# Minibinder substitutions against a MarR-type protein

## The target and its site

The target was an HTH marR-type domain-containing protein from Bacillales. The binding site comprised a short loop, the helices on either side of it and a neighbouring strand.

Target sequence: MKNLVFHEMHQKARLSNKEVNEALKDFGLYSAQWSILFCLKRFGIMTQTEIWQYLNVEAPTVTRTLVKLEQRNFIIRKEGKDKRERIVELTEEAMYLIPKIEGKIAEVEGRLLQSLSDNEVNELTRLLKKLGKDYE

Starting minibinder, 66 residues: MDPELERLFREFLAAIASGDPERVRAAGFRAMMRAVDVGASEAEIDYARSLGFKKYRRGAERARRQ

Predicted structure:
């Protein structure tokens, strides 16, 4: 059995990441930083653990990225009632900036998806969500 | 409606009734994550997030005054 689907996934993920990073330059951001801002915009208030688990990224990498976002006043971090847990929120400054970033990202995504119909995009999304579901 | 989303939303509402800000936050996050996974609209997601944030903030402010 050929393993071409994972080869294509890796290649397209690298392409997408490259194009998104180029688009983010105008905002002084990298795709890792945007990923965190995006999930906070979508899900609201999250712990650091929830962030790195959702993004499937190593915890130290998320911590370094959160430090940079905090330094730029895009997030705040609070201790929860459990001292080992950090609660992360978007600032008002980030909330105003995110729609502009979303617009630029939408242009990039539109170009990357232009060869697919709406039905094909929906089906691809469905298939990707199905992948690995019964892994354990 | 997706059965797991229904269950998570019921847990979210129960957390809101409890007044515990951490329960509200965590239950809201789990419900929101499932809603995105099953394709809920952005308007529905925005509404639920706003409700959860409002209830979390009120509970957290009360807890700090104690």
């Amino acid at each position: 059995m050929k393993n071409l689907v994972f080869h294509e996934m890796h290649q397209k993920a690298r392409l997408s990441n490259k194009e998104v990073n180029e688009a983010l330059k105008d905002f002084g951001l990298y795709s890792a930083q945007w990923s965190i801002l995006f999930c906070l915009k979508r899900f609201g208030i999250m712990t650091q653990t929830e962030i790195w688990q959702y993004l499937n990224v190593e915890a130290p990498t998320v911590t370094r990225t959160l430090v940079k976002l905090e330094q730029r006043n895009f997030i705040i971090r609070k201790e929860g009632k459990d001292k080992r847990e950090r609660i992360v929120e978007l600032t008002e400054e980030a909330m105003y900036l995110i729609p502009k970033i979303e617009g630029k990202i939408a242009e990039v995504e539109g170009r990357l998806l232009q060869s697919l119909s709406d039905n094909e995009v929906n089906e691809l999304t469905r298939l990707l969500k199905k992948l690995g579901k019964d892994y354990e | 409606m997706d059965p797991e989303l229904e269950r998570l939303f019921r847990e979210f509402l129960a957390a809101i009734a409890s007044g515990d800000p951490e329960r509200v936050r965590a239950a809201g996050f789990r419900a929101m994550m499932r809603a995105v996974d099953v394709g809920a609209s952005e308007a529905e997601i925005d509404y639920a997030r706003s409700l959860g944030f409002k209830k979390y903030r009120r509970g957290a402010e009360r807890a700090r005054r104690q």

All structures and binding effects described here came from computed models of the complex, and none was measured.

In the starting model, binder helices 2 and 3 lay against the target loop, Gly44 to Thr47. From helix 2, Arg25 hydrogen-bonded to the backbone of target Ile45, while Phe29, Met32 and Val36 gathered around target Phe43. From helix 3, Arg49 bonded to the backbone of target Lys41 and Arg42, and Phe53 and Tyr56 rested on target Ile45.

Each mutant was built from, and compared with, the best design so far, called the incumbent. Substitutions carried forward only when their mutant became the incumbent.

## Helices 2 and 3 along the target loop

With G52Q in place, the binder was predicted to outbind the starting design by a wide margin. Gly52, on binder helix 3, had no lasting contact with the target, whereas glutamine hydrogen-bonded to the backbone of target Ile45. An amide suits the unpaired backbone groups of a loop, and this gain probably outweighed the loss of the bond between binder Arg49 and the backbone of target Arg42. This mutant became the incumbent.

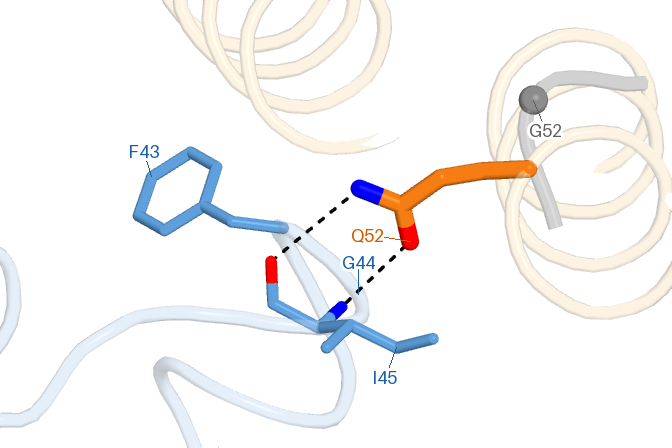
G52Q beside target Phe43, Gly44 and Ile45, with the old side chain in gray, the new one in orange and target residues in blue. Throughout, dashed lines are the polar contacts of just the one model drawn; the discussion ignores those that don't recur across predictions.

The sequence containing V36I/Q52R/F53D was modelled as binding about as tightly as the incumbent. Binder Ile36 stayed against target Arg42 and Phe43 and added a backbone hydrogen bond to target Lys129. Arg52 bonded to the backbone of target Phe43 and Ile45, Asp53 still touched Ile45, and binder Arg49 regained its lost bond. Losses may have offset these gains: binder Arg25 left target Ile45, and binder Asp20 lost a salt bridge to target Lys81.

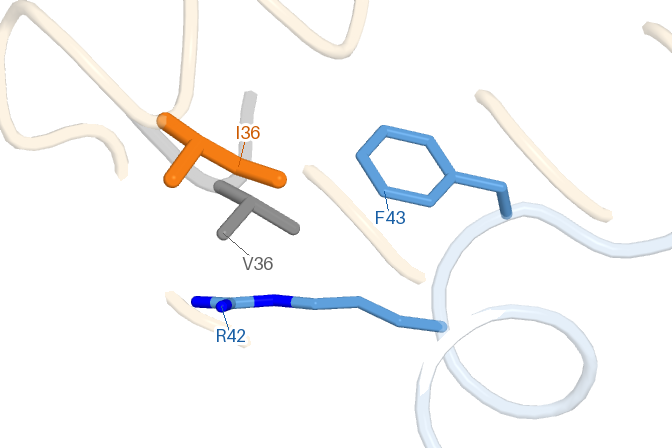
V36I beside target Arg42 and Phe43.

When A31L/V36I/R57E was introduced, predicted binding weakened. Binder position 31 made no stable target contact before or after, and Ile36 kept valine's partners. At position 57, glutamate turned a like-charge approach to target Lys78 into a salt bridge, but sat near target Glu89. That repulsion, or the bulkier Leu31 within the binder, could have been responsible.

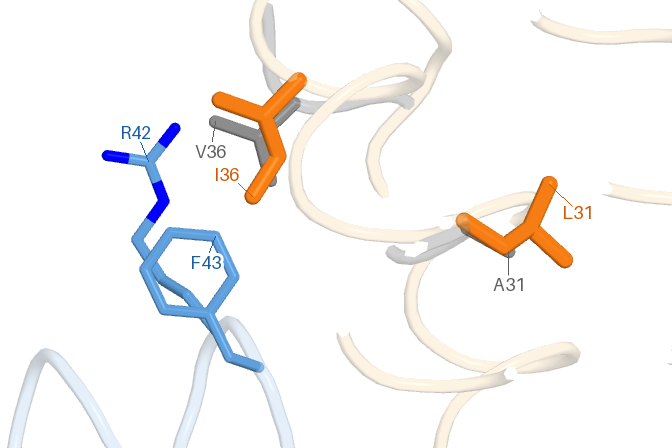
V36I and A31L, shown with target Arg42 and Phe43.

M33K/D37E/F53I was flagged for a predicted affinity gain. On binder helix 2, Lys33 kept methionine's contact with target Tyr54 but not with Phe43, and Glu37 gave up aspartate's glancing touch on target Lys129. On helix 3, Ile53 met target Gly44 as well as Ile45. A branched aliphatic side chain may have fitted the loop better than a ring, although no mutant isolated it. This became the incumbent, carrying all three substitutions alongside G52Q.

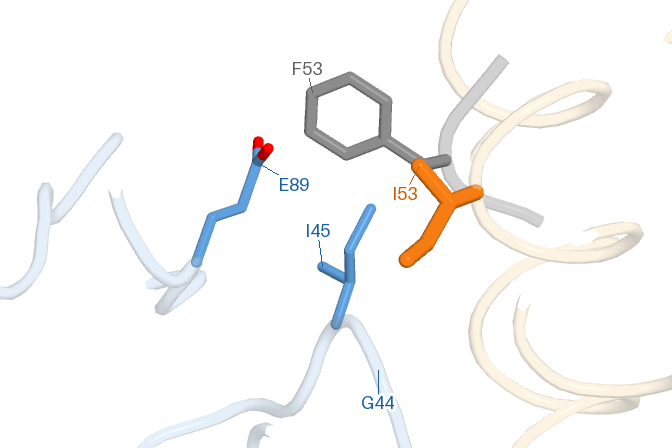
F53I with target Gly44, Ile45 and Glu89.

## Binder Arg49, the Phe43 patch and the rim

With R25K/E42D/R49Y in place, the binder was predicted to fall far short of the incumbent. No reliable bound arrangement emerged, so the new contacts were unknown. In the incumbent, both binder arginines had bonded to target backbone, Arg25 had also paired with target Glu50, and binder Glu42 with target Arg42. Shortening two charged side chains and replacing Arg49 with a ring plausibly disrupted this polar network.

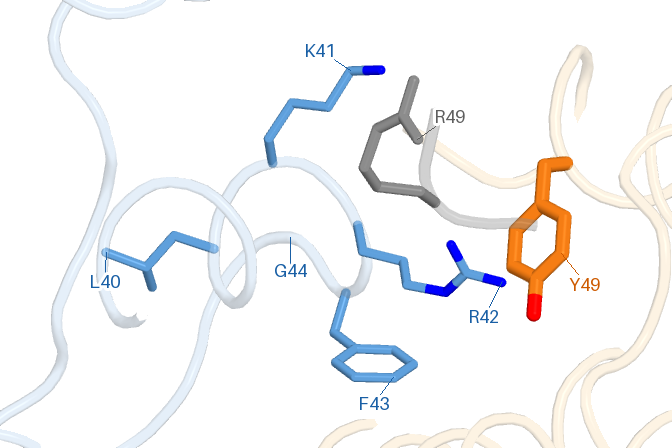
R49Y laid onto the earlier design's pose, beside target Leu40 through Gly44.

The sequence containing V36K/I45L/R49P was expected to bind far more loosely, and could not be placed on the target with confidence. The binder's own Ile45 had only grazed target Arg42, but binder Val36 and Arg49 had both lain against target Arg42 and Phe43. Lysine might have been repelled by Arg42, while proline could not supply arginine's hydrogen bond and may have distorted helix 3.

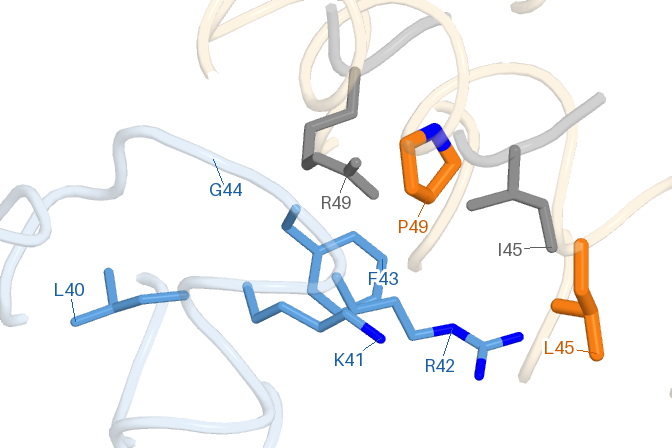
R49P and I45L beside target Leu40 through Gly44.

When K54R was introduced, computed binding stayed about the same. Neither lysine nor arginine at this position on binder helix 3 engaged the target consistently, and the charge was preserved.

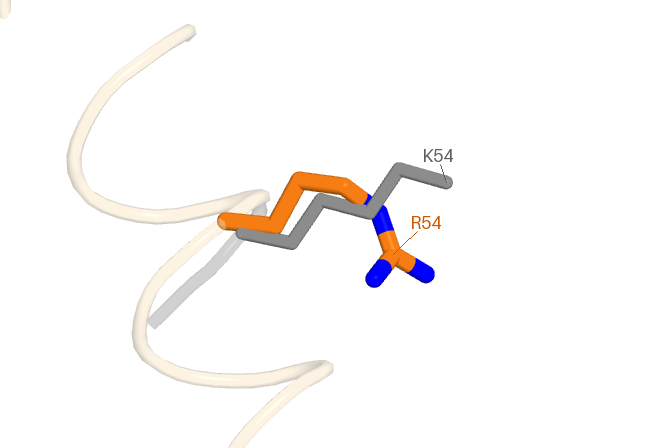
K54R, with no target residue close enough to be drawn.

F29W was flagged as making little difference to predicted affinity. Like phenylalanine, tryptophan on binder helix 2 sat against target Phe43, Met46 and Glu50. The patch apparently had room for a larger aromatic group but offered it no new partner.

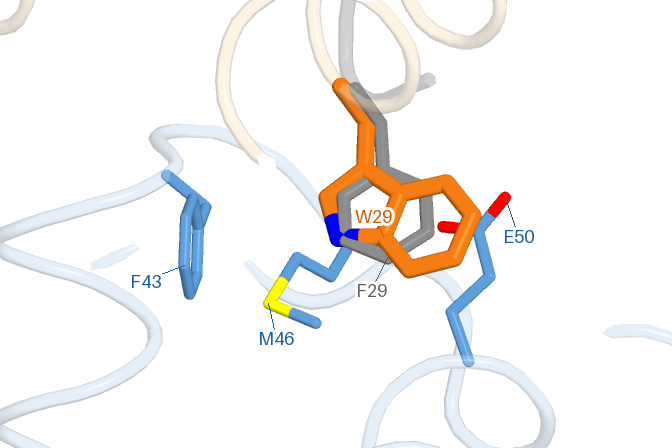
F29W beside target Phe43, Met46 and Glu50.

With D20S in place, the modelled binder appeared to match the incumbent. Asp20, in a binder loop, had formed a salt bridge with target Lys81, and serine put nothing lasting in its place. The pair probably contributed little, as is common for charges exposed to water at an interface rim.

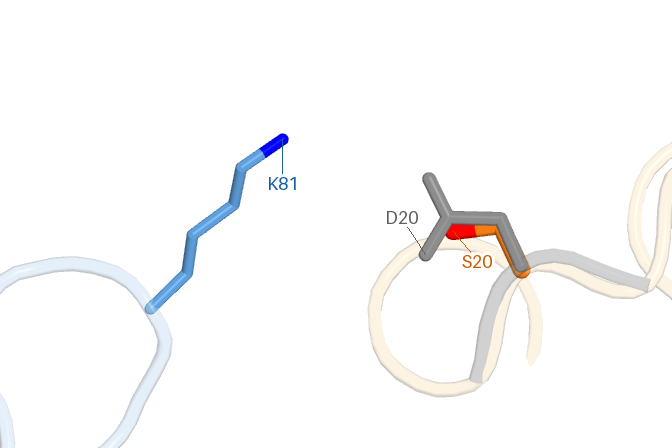
D20S near target Lys81.

The sequence containing V36L/R49E/Q52K bound far more loosely in the prediction, which yielded no trustworthy complex. Leucine was a modest change to binder Val36, but the other substitutions replaced side chains that had bonded to the backbone of target Lys41 and Ile45. Glutamate cannot donate a hydrogen bond to a backbone carbonyl, which made R49E a likely, though unproven, contributor.

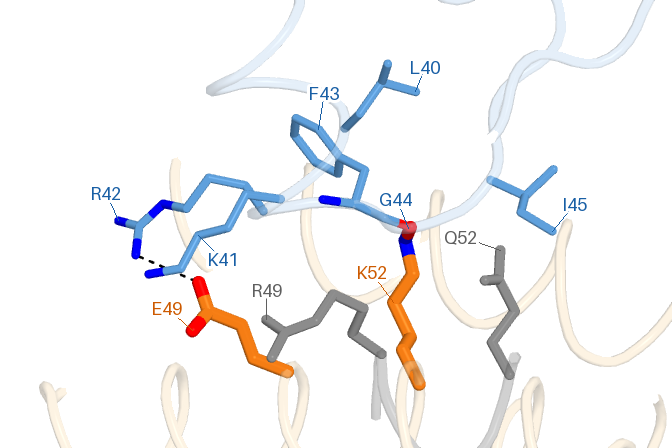
R49E and Q52K beside target Leu40 through Ile45.

When E22W/E42D/R49D was introduced, predicted binding weakened sharply, and the binder's position was again uncertain. Binder Glu22 had leaned on target Lys81, and binder Glu42 had paired with target Arg42. Aspartate at position 49 lacked both the reach and the donor groups of arginine. Every mutant replacing Arg49 fared very poorly, although each carried other substitutions too.

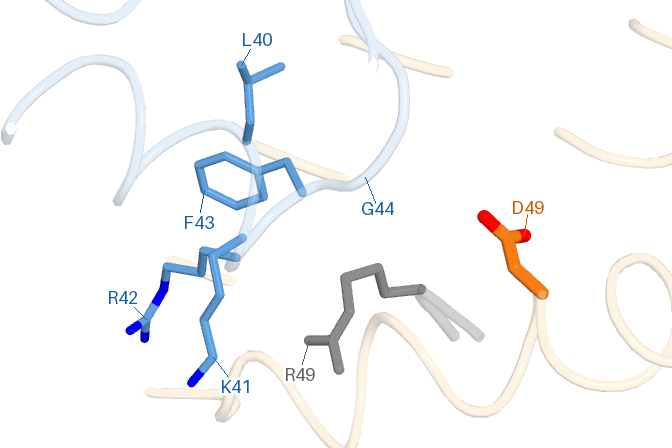
R49D laid onto the earlier design's pose, beside target Leu40 through Gly44.

## Binder Phe29 and the surface around target Ile45

F29Y was flagged as roughly neutral for computed affinity. Tyrosine preserved the ring's contacts with target Phe43, Met46 and Glu50, and its hydroxyl gained no hydrogen bond to the target. As with tryptophan, a broad aromatic face seemed sufficient.

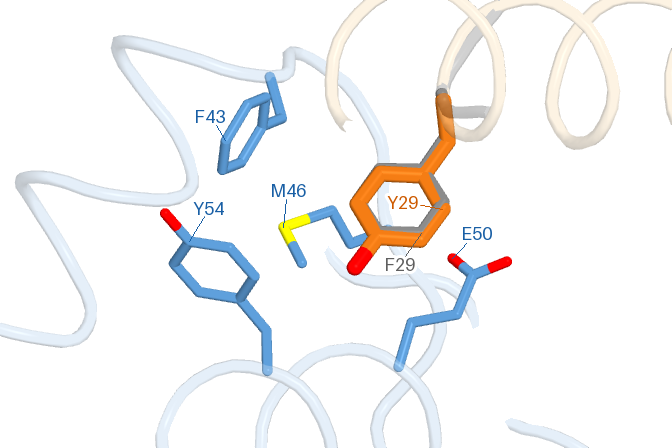
F29Y with target Phe43, Met46, Glu50 and Tyr54.

With M32F/Q52Y/Y56F in place, the binder was predicted to underperform the incumbent badly, and no dependable binding mode was found. Binder Met32 had touched target Phe43, while Gln52 and Tyr56 had both engaged target Ile45. Rigid rings at positions 32 and 52 may have crowded places that flexible side chains had fitted, but the loss of the Tyr56 hydroxyl could also have mattered.

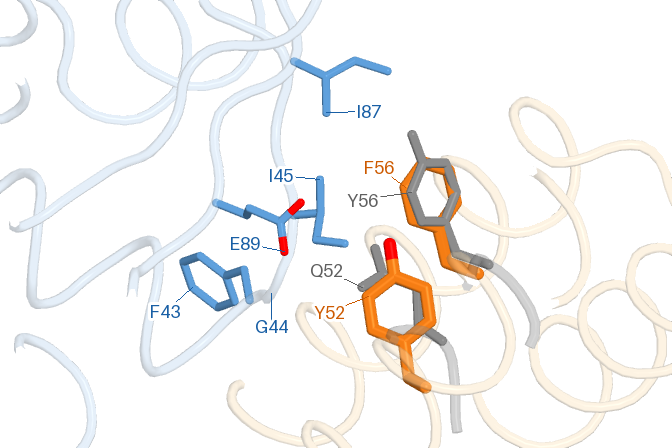
Q52Y and Y56F with target Phe43, Gly44, Ile45, Ile87 and Glu89.

The sequence containing F29M was computed to bind more loosely. Methionine still reached target Met46 and Glu50 but no longer met Phe43. Binder Arg49 also lost its packing against target Phe43 while gaining some against Lys41, and binder Ile53 left target Gly44. This single substitution suggested that greasiness alone was not enough at position 29, and that a ring helped to seat neighbouring contacts.

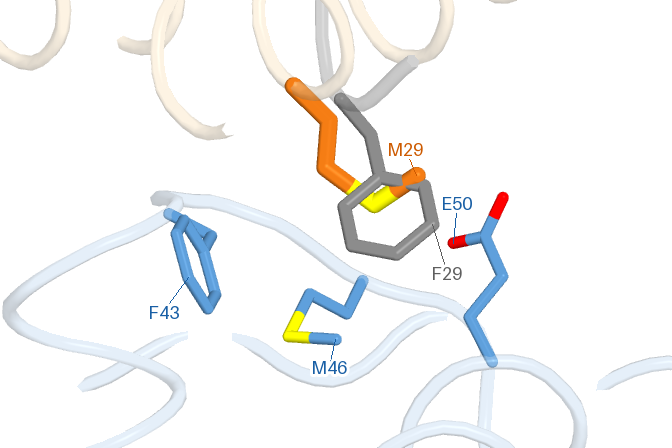
F29M beside target Phe43, Met46 and Glu50.

When V36I/Q52R/K55F was introduced, expected binding changed little. Binder Ile36 kept valine's contacts, and position 55 stayed out of the interface. Arg52 bonded to the backbone of target Phe43 and Ile45, lay against Ile45 and paired with target Glu50. Other binder residues gained packing on target Thr47, Tyr54 and Ile87. As in the earlier Q52R mutant, however, binder Arg25 left target Ile45 and the Asp20 salt bridge disappeared. The two arginines may have competed for the same stretch of loop.

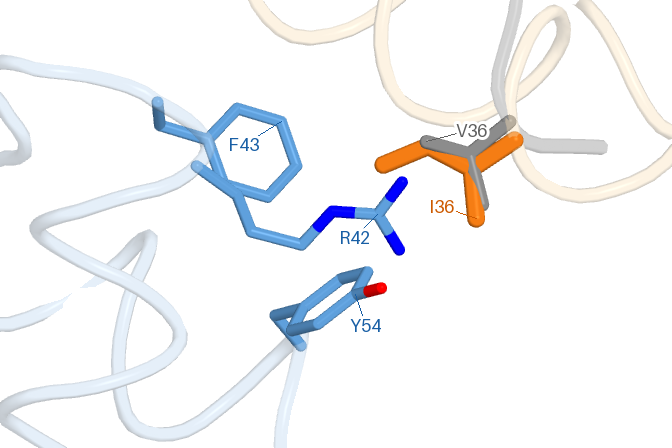
V36I with target Arg42, Phe43 and Tyr54.

R57K was flagged as leaving modelled affinity about level. In this incumbent, binder Arg57 formed a salt bridge with target Glu89, which lysine only brushed. The bridge therefore seemed dispensable, at least while the position stayed positive.

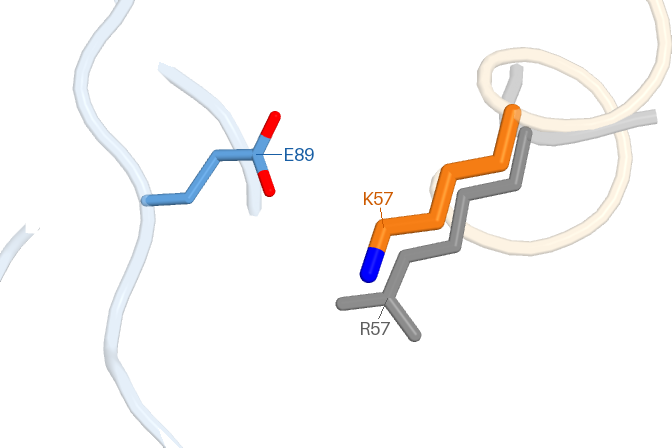
R57K near target Glu89.

With F29H/M32L/Y56F in place, the binder was predicted to trail far behind the incumbent. His29 and Leu32 kept their predecessors' partners, Phe56 added target Ile87 and Glu89, and binder Gln52 and Arg49 gained some packing. However, binder Lys33, Arg49 and Ile53 lost contact with target Tyr54, Phe43 and Gly44, respectively. The last two losses echoed F29M, hinting that the smaller, more polar histidine was a poor replacement. The contacts alone did not explain so large a drop.

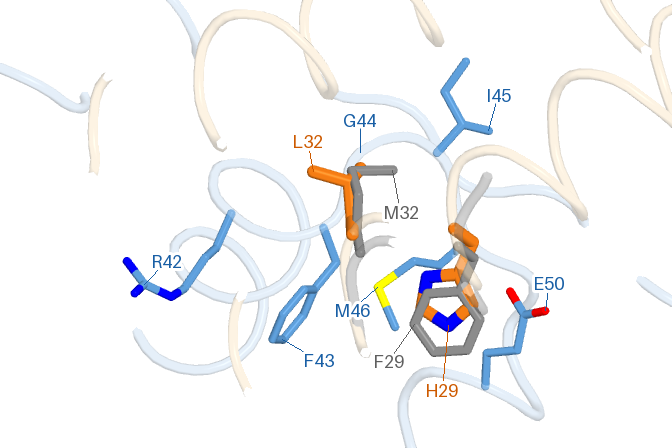
F29H and M32L with target Arg42 through Met46 and Glu50.

The sequence containing E22W/F29K/I53M was modelled as binding far more loosely, with no credible placement on the target. Lysine removed the binder ring that had faced target Phe43 and Met46, methionine replaced the branched side chain on target Gly44 and Ile45, and tryptophan added bulk near target Lys81. Given the F29M result, losing the ring was a plausible cause, though the effects could not be separated.

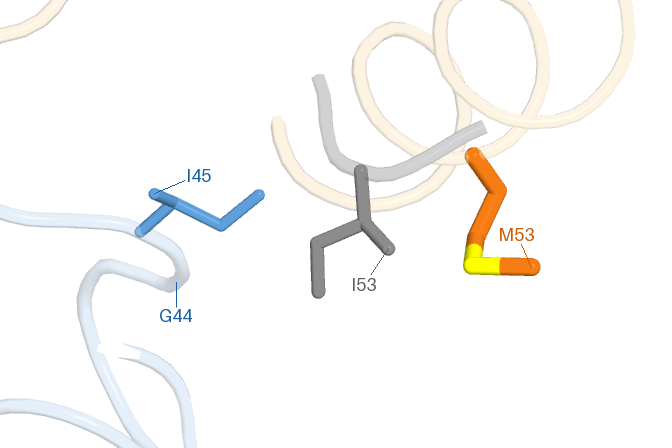
I53M laid onto the earlier design's pose, beside target Gly44 and Ile45.

## The whole interface

The best design overall was M33K/D37E/G52Q/F53I. It was predicted to bind far better than the starting design, and its interface was modelled with confidence.

Final sequence: MDPELERLFREFLAAIASGDPERVRAAGFRAMKRAVEVGASEAEIDYARSLQIKKYRRGAERARRQ

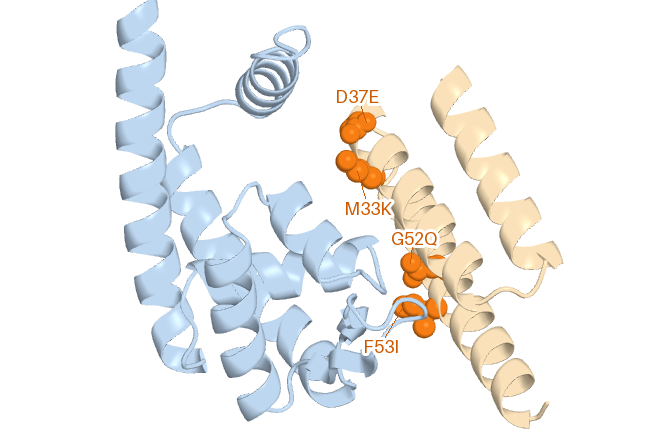
The whole final complex, with the target in pale blue, the binder in pale orange and the side chains that differ from the start as orange spheres.

The predictions favored long polar side chains that reached the target's backbone in and just before its loop. Binder Gln52, bonded to target Ile45, gave the only gain traceable to a single substitution, and mutants with arginine there held level. Binder Arg25 engaged target Ile45 and Glu50, and Arg49 engaged target Lys41, although the case for keeping these two rested on combined substitutions.

Around these bonds, the models favored nonpolar packing. Binder position 29 did best with phenylalanine, tyrosine or tryptophan against target Phe43 and Met46, accompanied by Met32 and by valine or isoleucine at 36. Binder Ile53 and Tyr56 covered target Ile45. The rim salt bridges from binder Asp20 and Arg57 could each be given up at little predicted cost.

The predictions argued against removing the large aromatic ring at binder position 29 or replacing Arg49. More tentatively, they disfavored rings at 32 and 52, lysine at 36, aspartate at 42, and an acidic residue at 57 beside target Glu89.